The target was a DUF1127 domain-containing protein from Alphaproteobacteria.

Target sequence: MATSIDTRRSAAAVLGEDLSAAVYAAMQRIANYRTYRRTVNELSQLSTHDLADLGLHRSEILRVAHETVYGHRS

Starting nanobody, numbered sequentially along the chain: DVQLVESGGGLVQPGGSLRLSCAASGFVNSILIMGWFRQAPGKEREFIGAILRIRGKTYYAVSEKGRFTISRDNSKNTLYLQMNSLRPEDTAVYYCAAGHSLFIKRIPRGEADYWGQGTLVTVSS

Computed backbone of the complex, before any changes:
Amino acid sequence: MATSIDTRRSAAAVLGEDLSAAVYAAMQRIANYRTYRRTVNELSQLSTHDLADLGLHRSEILRVAHETVYGHRS
Amino acid sequence: DVQLVESGGGLVQPGGSLRLSCAASGFVNSILIMGWFRQAPGKEREFIGAILRIRGKTYYAVSEKGRFTISRDNSKNTLYLQMNSLRPEDTAVYYCAAGHSLFIKRIPRGEADYWGQGTLVTVSS
Repeated sequence: MATSIDTRRSAAAVLGEDLSAAVYAAMQRIANYRTYRRTVNELSQLSTHDLADLGLHRSEILRVAHETVYGHRS
Repeated sequence: DVQLVESGGGLVQPGGSLRLSCAASGFVNSILIMGWFRQAPGKEREFIGAILRIRGKTYYAVSEKGRFTISRDNSKNTLYLQMNSLRPEDTAVYYCAAGHSLFIKRIPRGEADYWGQGTLVTVSS
């Protein structure tokens, strides 16, 4: 009985923490995707001069946007 | 959403150095640009410089080149401002700012999505 009660209390606390973490992770995934799409759109609107200032060619926009948001470093 | 908290301000003697920090928390993955501004008493807010998440590209106001350095620790989502050769006219409240988009043309105008509360830097004998 005590073990079941302690488990229920611990399980409720753990479930609350897990649910919050899961919601936060899902929101971060959505934010990452929206940030990726925004980055692609904004880089695509830059002049060739502005892209060159960032060290970019138009052919790299998708790759660099993905690397920037998702953190892939060479 | 995103919260920005500046720290590291204080009293420093002329010629001294100070490093300011800005910790970002919340949904920080949406931030593409961070920057520093300052506002001296009775003056308009002044752009110091910014750093893009893309390639770590930095931009500085022309008047601040050579004395101030902006850097960012992506693992801690922390922006830094290293200030050297400080002078009394550098006395101001220093603000951290952040934006969801590149804001390359808008950041120098003070158009940012998030602002910190500021940290006071006083340069005095």

Every structure and every effect on binding described here was computed rather than measured.

With the swap R55→Y in the binder's CDR2, the interface was predicted to bind worse. In the parent, the best design so far, R55 formed a salt bridge with target E60 and a hydrogen bond to the backbone of target G55, although it also lay near the positive R63. The mutant could not be placed reliably on the target. Losing the charge that paired with E60 was a plausible cause, and the arginine stayed.

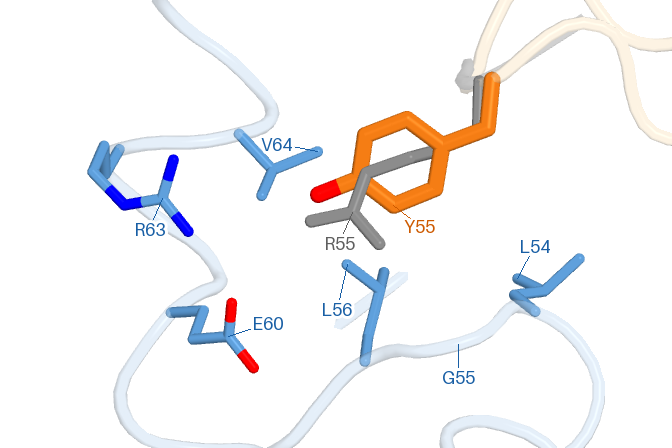
R55→Y with the old side chain in gray, the new one in orange, and target residues including G55, E60 and R63 in blue. These views use one predicted model apiece and draw its polar contacts as dashes; the text goes by what most predictions agree on, which may be fewer bonds.

The modelled affinity of the CDR3 mutant L102→V rose above the parent's. Like leucine, valine rested against the target's helical residues E42 and L43 and hydrogen bonded to E42 through its backbone. The gains came elsewhere: binder N29 bonded to the backbone of target V69, while binder L32 and F103 met target T39 and L46, respectively. The shorter side chain may have let the loops settle differently. This mutant became the parent.

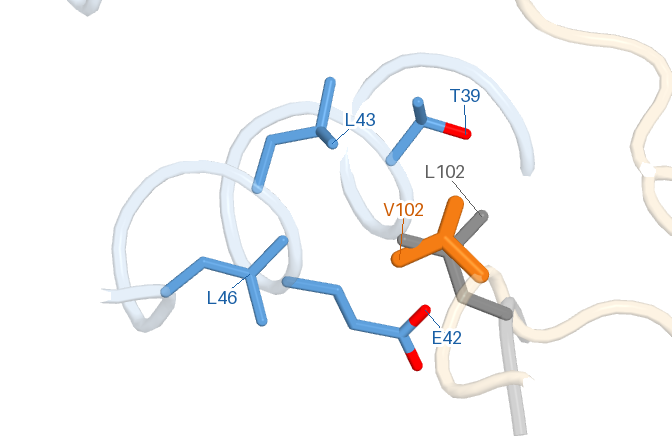
L102→V beside target T39, E42, L43 and L46.

In a word, the prediction for H100→G in CDR3 was worse. Histidine had leaned on target R38, whereas glycine, lacking a side chain, held no lasting contact. The binder shifted, picking up contacts such as its I54 with target E67 but losing others, including its F27 with target M27. Histidine seemed to help steady this parent's pose, and it was retained.

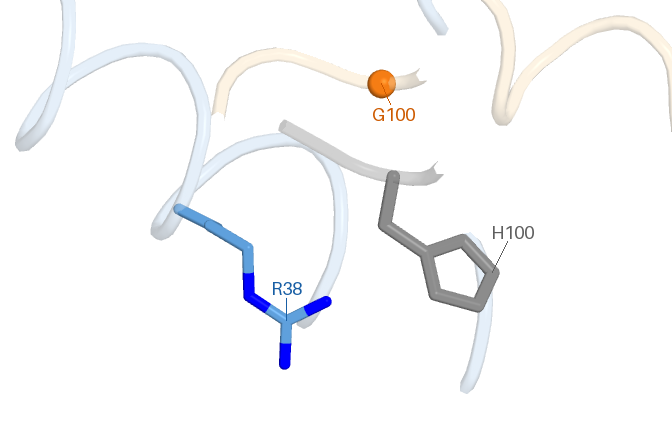
H100→G next to target R38.

Swapping V102→W on the binder sharply decreased predicted affinity. Valine's fit against target E42 and L43 gave way to a model with no dependable binding arrangement. The large indole ring may have been hard to accommodate in this parent's CDR3, though there were no new contacts to confirm that. The swap was dropped.

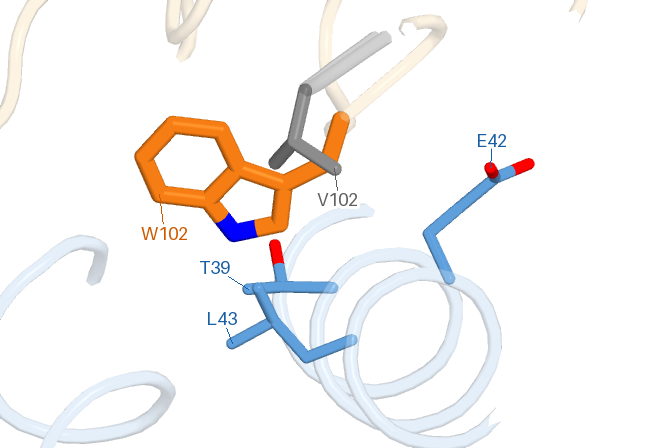
V102→W with target T39, E42 and L43.

The mutant combining G26→W, I54→Y and S101→L, a swap in each CDR, was predicted to bind far worse and was set aside. In the parent, G26 only grazed target Y24 and Q28, I54 sat against target L43 and T68, and S101 hydrogen bonded to target E42. No trustworthy pose emerged for the mutant. Added bulk or the loss of the serine hydroxyl could have been responsible, but no single swap could be blamed.

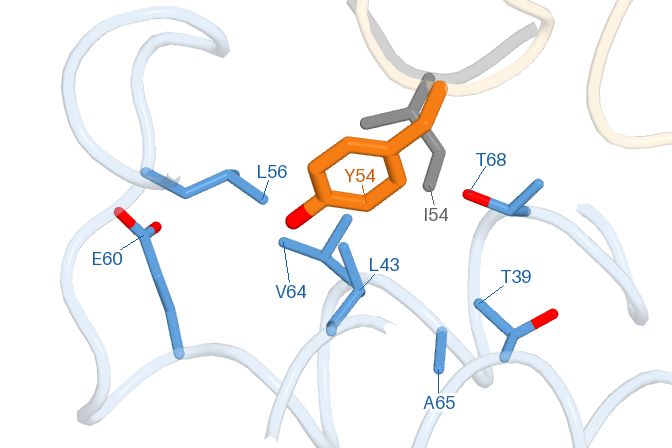
I54→Y, with the mutant laid onto the parent's pose, among target residues including L43, V64 and T68.

With S30→E in CDR1 and G99→L and H100→G in CDR3, expected affinity climbed above the parent's. Binder S30 had brushed target T35, and E30 brushed both T35 and R38. Position 99 made no persistent target contact before or after. At position 100, histidine's packing against target R38 was replaced by a backbone hydrogen bond to it. Since H100→G alone had hurt, its effect apparently depended on one or both companions, perhaps through loop shape or a negative charge near R38. All three swaps were carried forward.

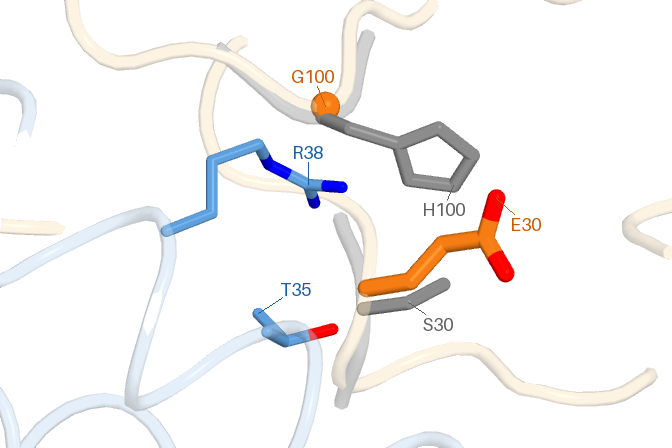
H100→G and S30→E near target T35 and R38.

On this new parent, the computed verdict on V102→W was better. Tryptophan kept valine's contacts with target E42 and L43, extended the packing to T39 and V64, and hydrogen bonded to T39. An indole suits such a site because it offers both a broad nonpolar face and an NH donor. CDR2 also adjusted: its R55 gained a salt bridge with target E67, and its I54 left target L43 and V64 for E67.

The same swap had fared very badly before positions 30, 99 and 100 changed, so those changes together presumably let the loop present the ring differently. W102 joined the parent.

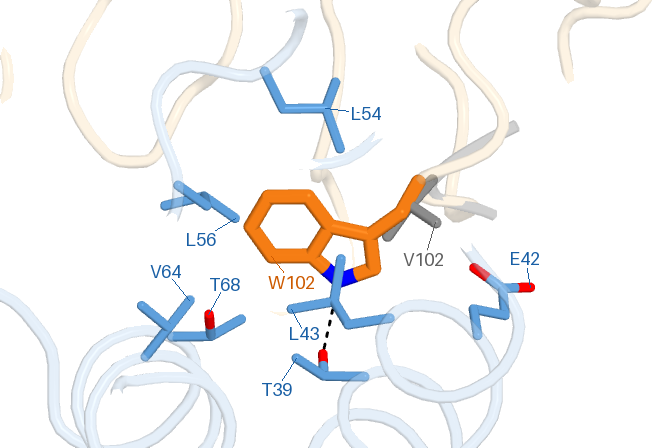
V102→W among target residues including T39, E42, L43 and V64.

The swap W102→L greatly lowered modelled affinity. Leucine preserved the backbone bond to target E42 and the contact with L43, but it did not reach T39 or V64, and the salt bridge from binder R55 to target E67 disappeared. Hydrophobic character alone seemed a poor substitute for tryptophan's reach and hydrogen bond in this background, so W102 remained.

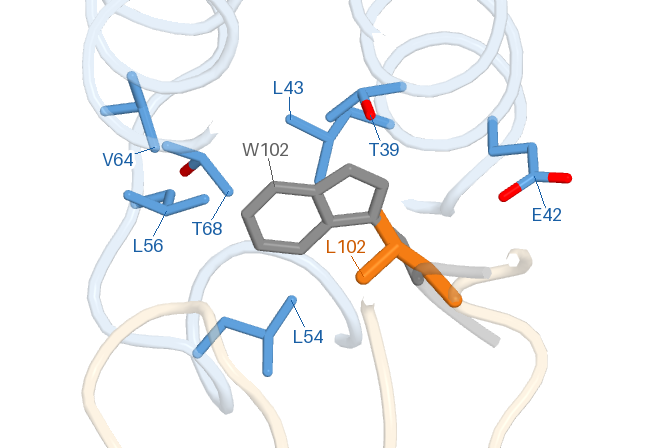
W102→L with target T39, E42, L43, V64 and their neighbours.

For F103→H in CDR3, the interface was computed to bind worse. Phenylalanine lay against target E42 and L46, while histidine only skimmed them. The smaller, more polar ring probably covered the leucine and the carbon stem of the glutamate less well. A new contact between binder W102 and target L54 did not make up the difference, and the parent stood.

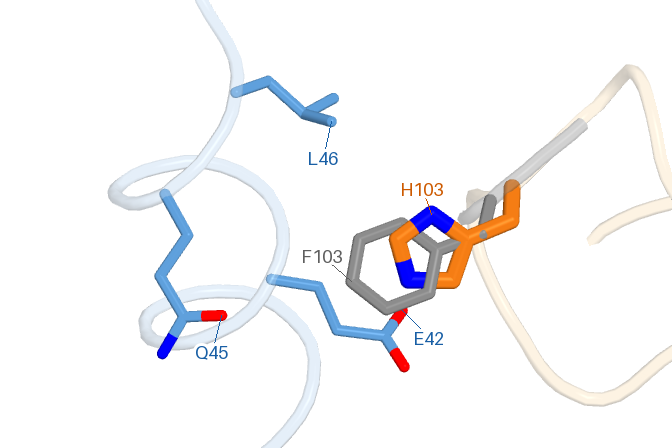
F103→H beside target E42, Q45 and L46.

The predicted affinity of N29→Y in CDR1 sank far below the parent's. Asparagine had hydrogen bonded to target N32 and to the backbone of target V69, linking two helical stretches. Tyrosine found no stable contact, and nearby binder F27 lost its hold on target Y24, M27 and Q28. The ring was probably too large for this compact polar site. Gains elsewhere, including a salt bridge from binder K105 to target D50, did not rescue the mutant.

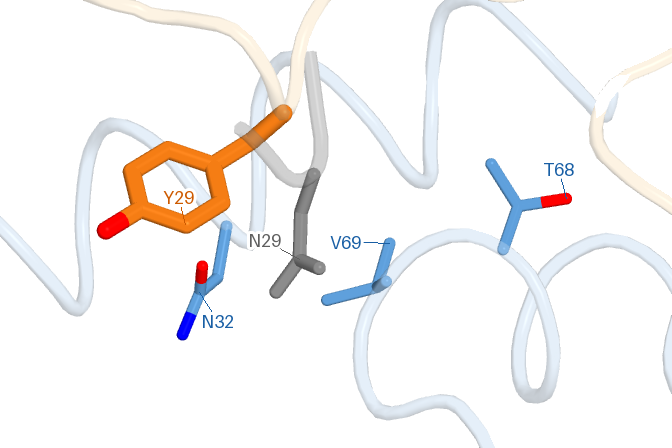
N29→Y near target N32, T68 and V69.

Taken together, F27→L, S101→D and F103→I came out far worse in the prediction, with no reliable pose, and none was kept. The swaps removed the aromatic rings that had covered target Y24, M27, Q28 and A31 at one site and target E42 and L46 at another. They also put a negative charge where serine had bonded to the acidic E42. Poorer packing and repulsion were both plausible, but their effects could not be separated.

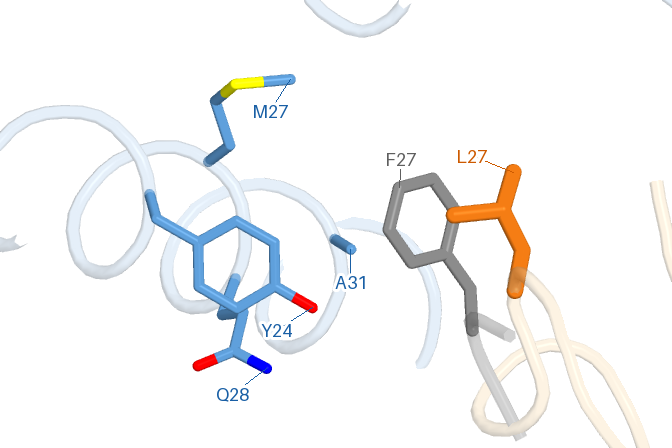
F27→L facing target Y24, M27, Q28 and A31.

Introducing E30→L, R55→S and W102→V cut expected affinity steeply. Binder L30 gained a contact with target A31. However, S55 offered only a hydrogen bond to the backbone of target L54 in place of arginine's salt bridges with E60 and E67, and V102 gave up target T39 and V64. The losses at 55 and 102 were the likelier causes, judging from single swaps at those positions. The parent was unchanged.

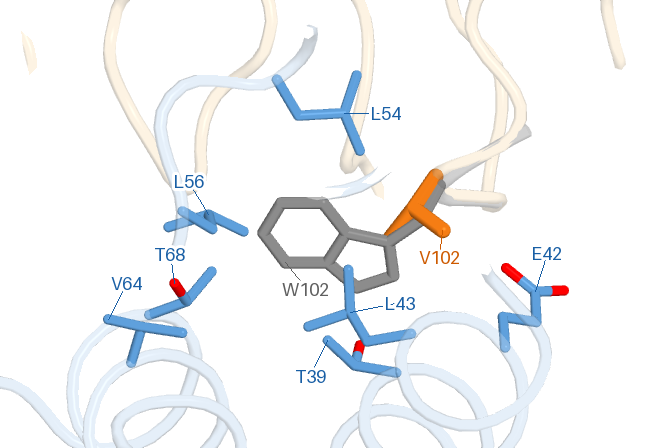
W102→V amid target residues including T39, E42, L43 and V64.

When R55→Y was made in the current parent, the interface was modelled as binding worse. This time tyrosine did find a place, lying against target L56 and V64 and hydrogen bonding to E67. Being neutral, it could not replace the salt bridges with target E60 and E67. That acidic pair appeared to favor arginine despite the nearby target R63, and R55 was kept.

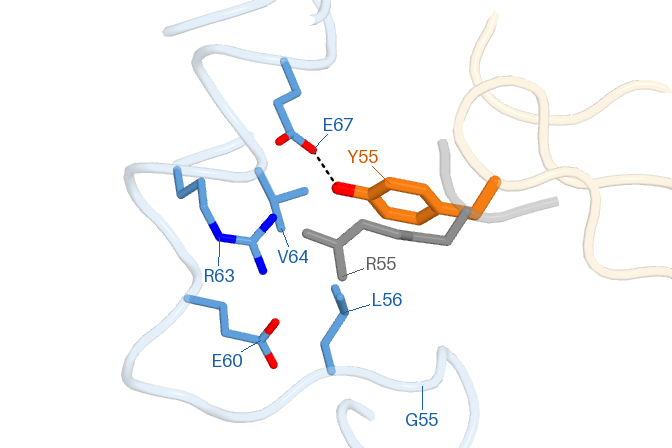
R55→Y with target residues including L56, E60, V64 and E67.

Computed affinity for the mutant carrying F27→S, R55→S and Y59→R fell far beneath the parent's. The swaps took away the CDR1 ring that lay on the target helix around M27, the charge that paired with target E60 and E67, and the tyrosine that bonded to the backbone of target D53. The complex could not be modelled with confidence, leaving each swap's share unknown, and the mutant was discarded.

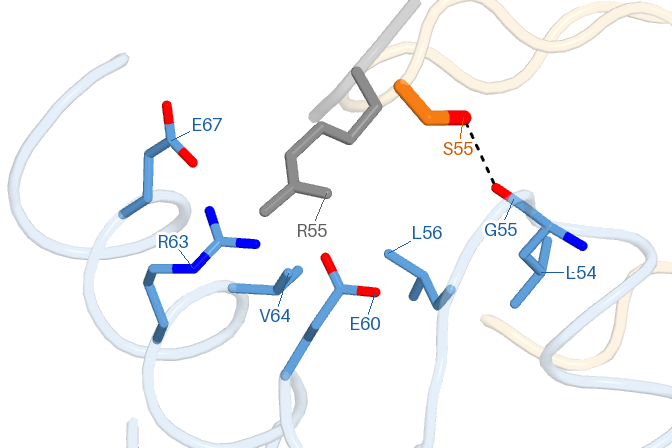
R55→S near target residues including L56, E60, R63 and E67.

The one-word prediction for G100→D was neutral. Aspartate kept the backbone hydrogen bond to target R38 and added a salt bridge with it, while binder K57 stopped packing against target D53. A new charge pair need not bring a net gain, and here the cost of shedding water may have offset the attraction. The parent kept its glycine.

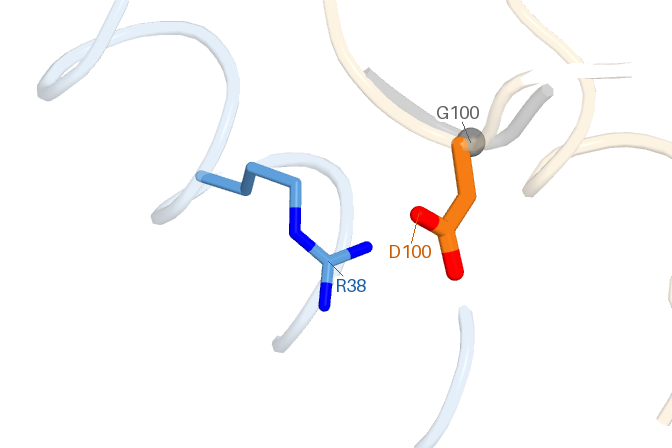
G100→D beside target R38.

With F27→W, L52→T and R55→K on the binder, predicted affinity dropped heavily, and the swaps were not adopted. Tryptophan enlarged the ring that had fitted the target helix around M27, threonine shortened the side chain that had touched target L54, and lysine kept a charge for target E60 and E67 but lacked arginine's reach and forked tip. With no credible pose for the mutant, the contacts could not show which change mattered.

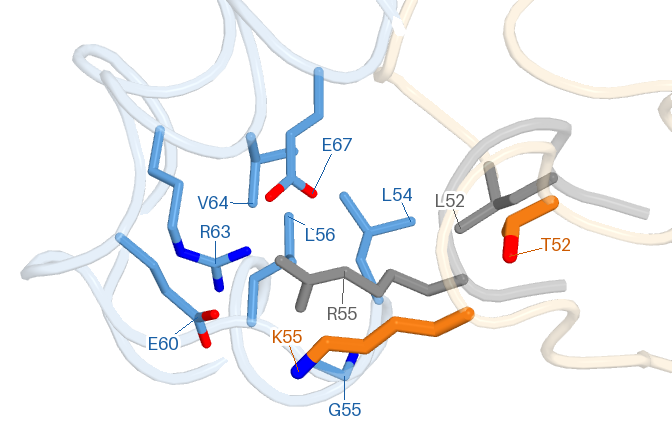
R55→K and L52→T with target residues including L54, E60 and E67.

The combination of E30→S, L52→S and R55→G was expected to bind far worse, and it too was left behind without a settled pose. Binder E30 had made only glancing contact with target T35. The CDR2 swaps looked more costly, since they removed the side chains that met target L54, L56, E60 and E67, although this mutant isolated neither of them.

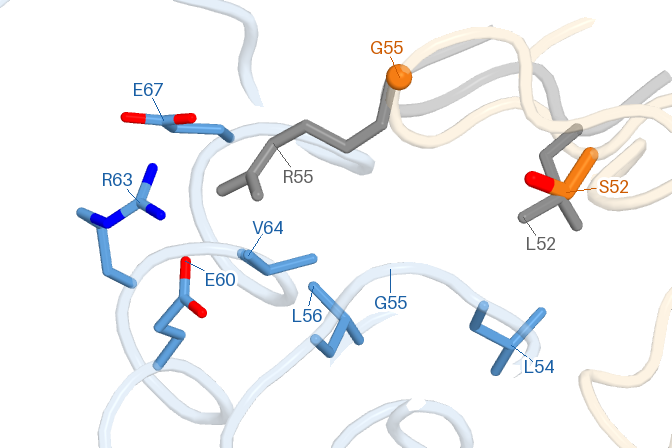
R55→G and L52→S near target residues including L54, L56, E60 and E67.

For F27→I, modelled affinity sank far below that of the parent. Phenylalanine had spread across target Y24, M27, Q28 and A31, but isoleucine kept no consistent contact. Binder N29 also lost its hydrogen bonds to target N32 and V69. A branched aliphatic side chain apparently could not stand in for the flat ring that held CDR1 against this helix, so F27 stayed.

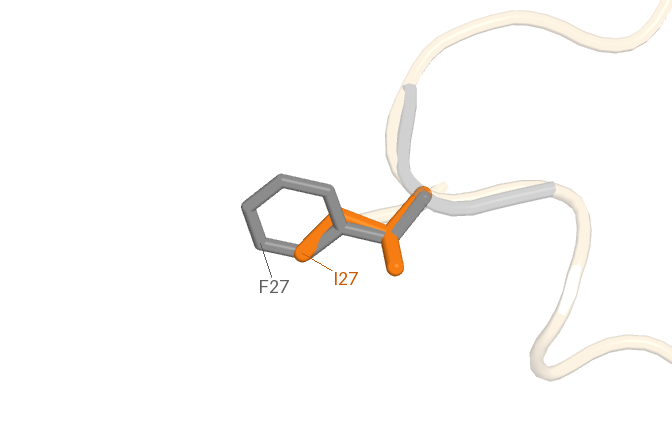
F27→I, with the parent laid onto the mutant's pose and no target residue near enough to draw.

Put briefly, F27→V was far worse by prediction. Valine, smaller still, likewise failed to engage the target helix. Binder N29 again lost its hydrogen bonds, and binder W102 lost its bond to target T39 while gaining a contact with T68. Together with N29→Y, these swaps suggested that F27 and N29 supported each other, since replacing either undid the other's contacts. The parent was retained.

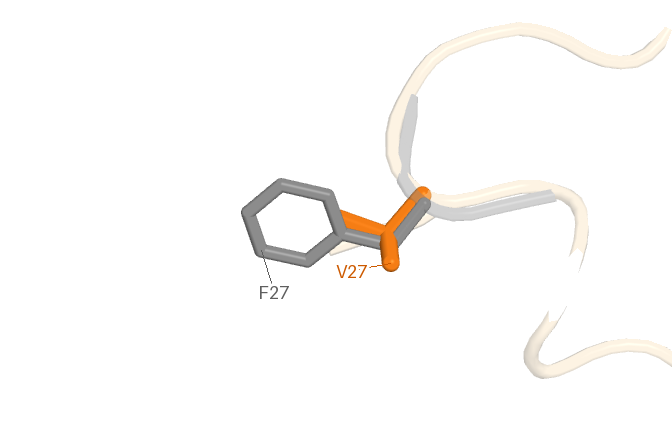
F27→V, with the parent overlaid on the mutant's pose and no target residue within drawing range.

The best design overall carried S30→E, G99→L, H100→G and L102→W, the tryptophan arriving by way of valine. Its interface was modelled with confidence, and it was predicted to bind far better than the starting nanobody.

Final sequence: DVQLVESGGGLVQPGGSLRLSCAASGFVNEILIMGWFRQAPGKEREFIGAILRIRGKTYYAVSEKGRFTISRDNSKNTLYLQMNSLRPEDTAVYYCAALGSWFIKRIPRGEADYWGQGTLVTVSS

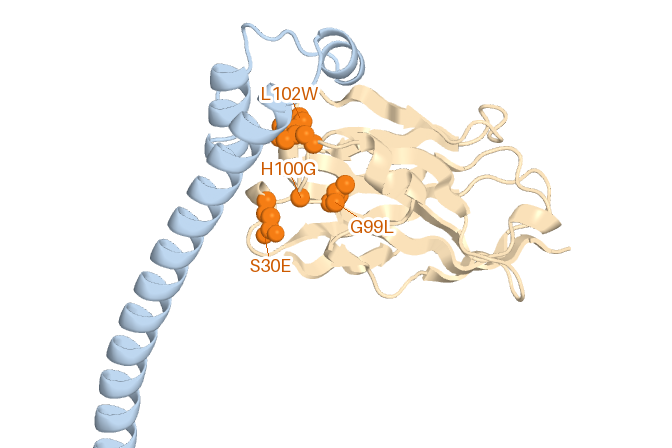
The whole final complex, with the target in pale blue, the binder in pale orange, and side chains that differ from the start as orange spheres.

The predictions favored a binder that engaged this target with all three CDRs. In CDR1, they called for phenylalanine at 27 against target Y24, M27, Q28 and A31, and a compact hydrogen-bonding asparagine at 29 between target N32 and V69. In CDR2, they preferred arginine at 55 for target E60 and E67, accompanied by nonpolar L52 and I54, which were never swapped alone. In CDR3, they favored tryptophan at 102 spanning target T39, E42, L43 and V64, and phenylalanine at 103 against target L46, with S101 bonding to target E42. The tryptophan paid off only once binder E30, L99 and G100 were in place, after which position 100 accepted aspartate about as well as glycine.

The swaps to avoid, by these predictions, were aliphatic residues at 27, a bulky ring at 29, loss of the positive charge at 55, a polar ring at 103, and a smaller side chain at 102 once the loop could accommodate tryptophan.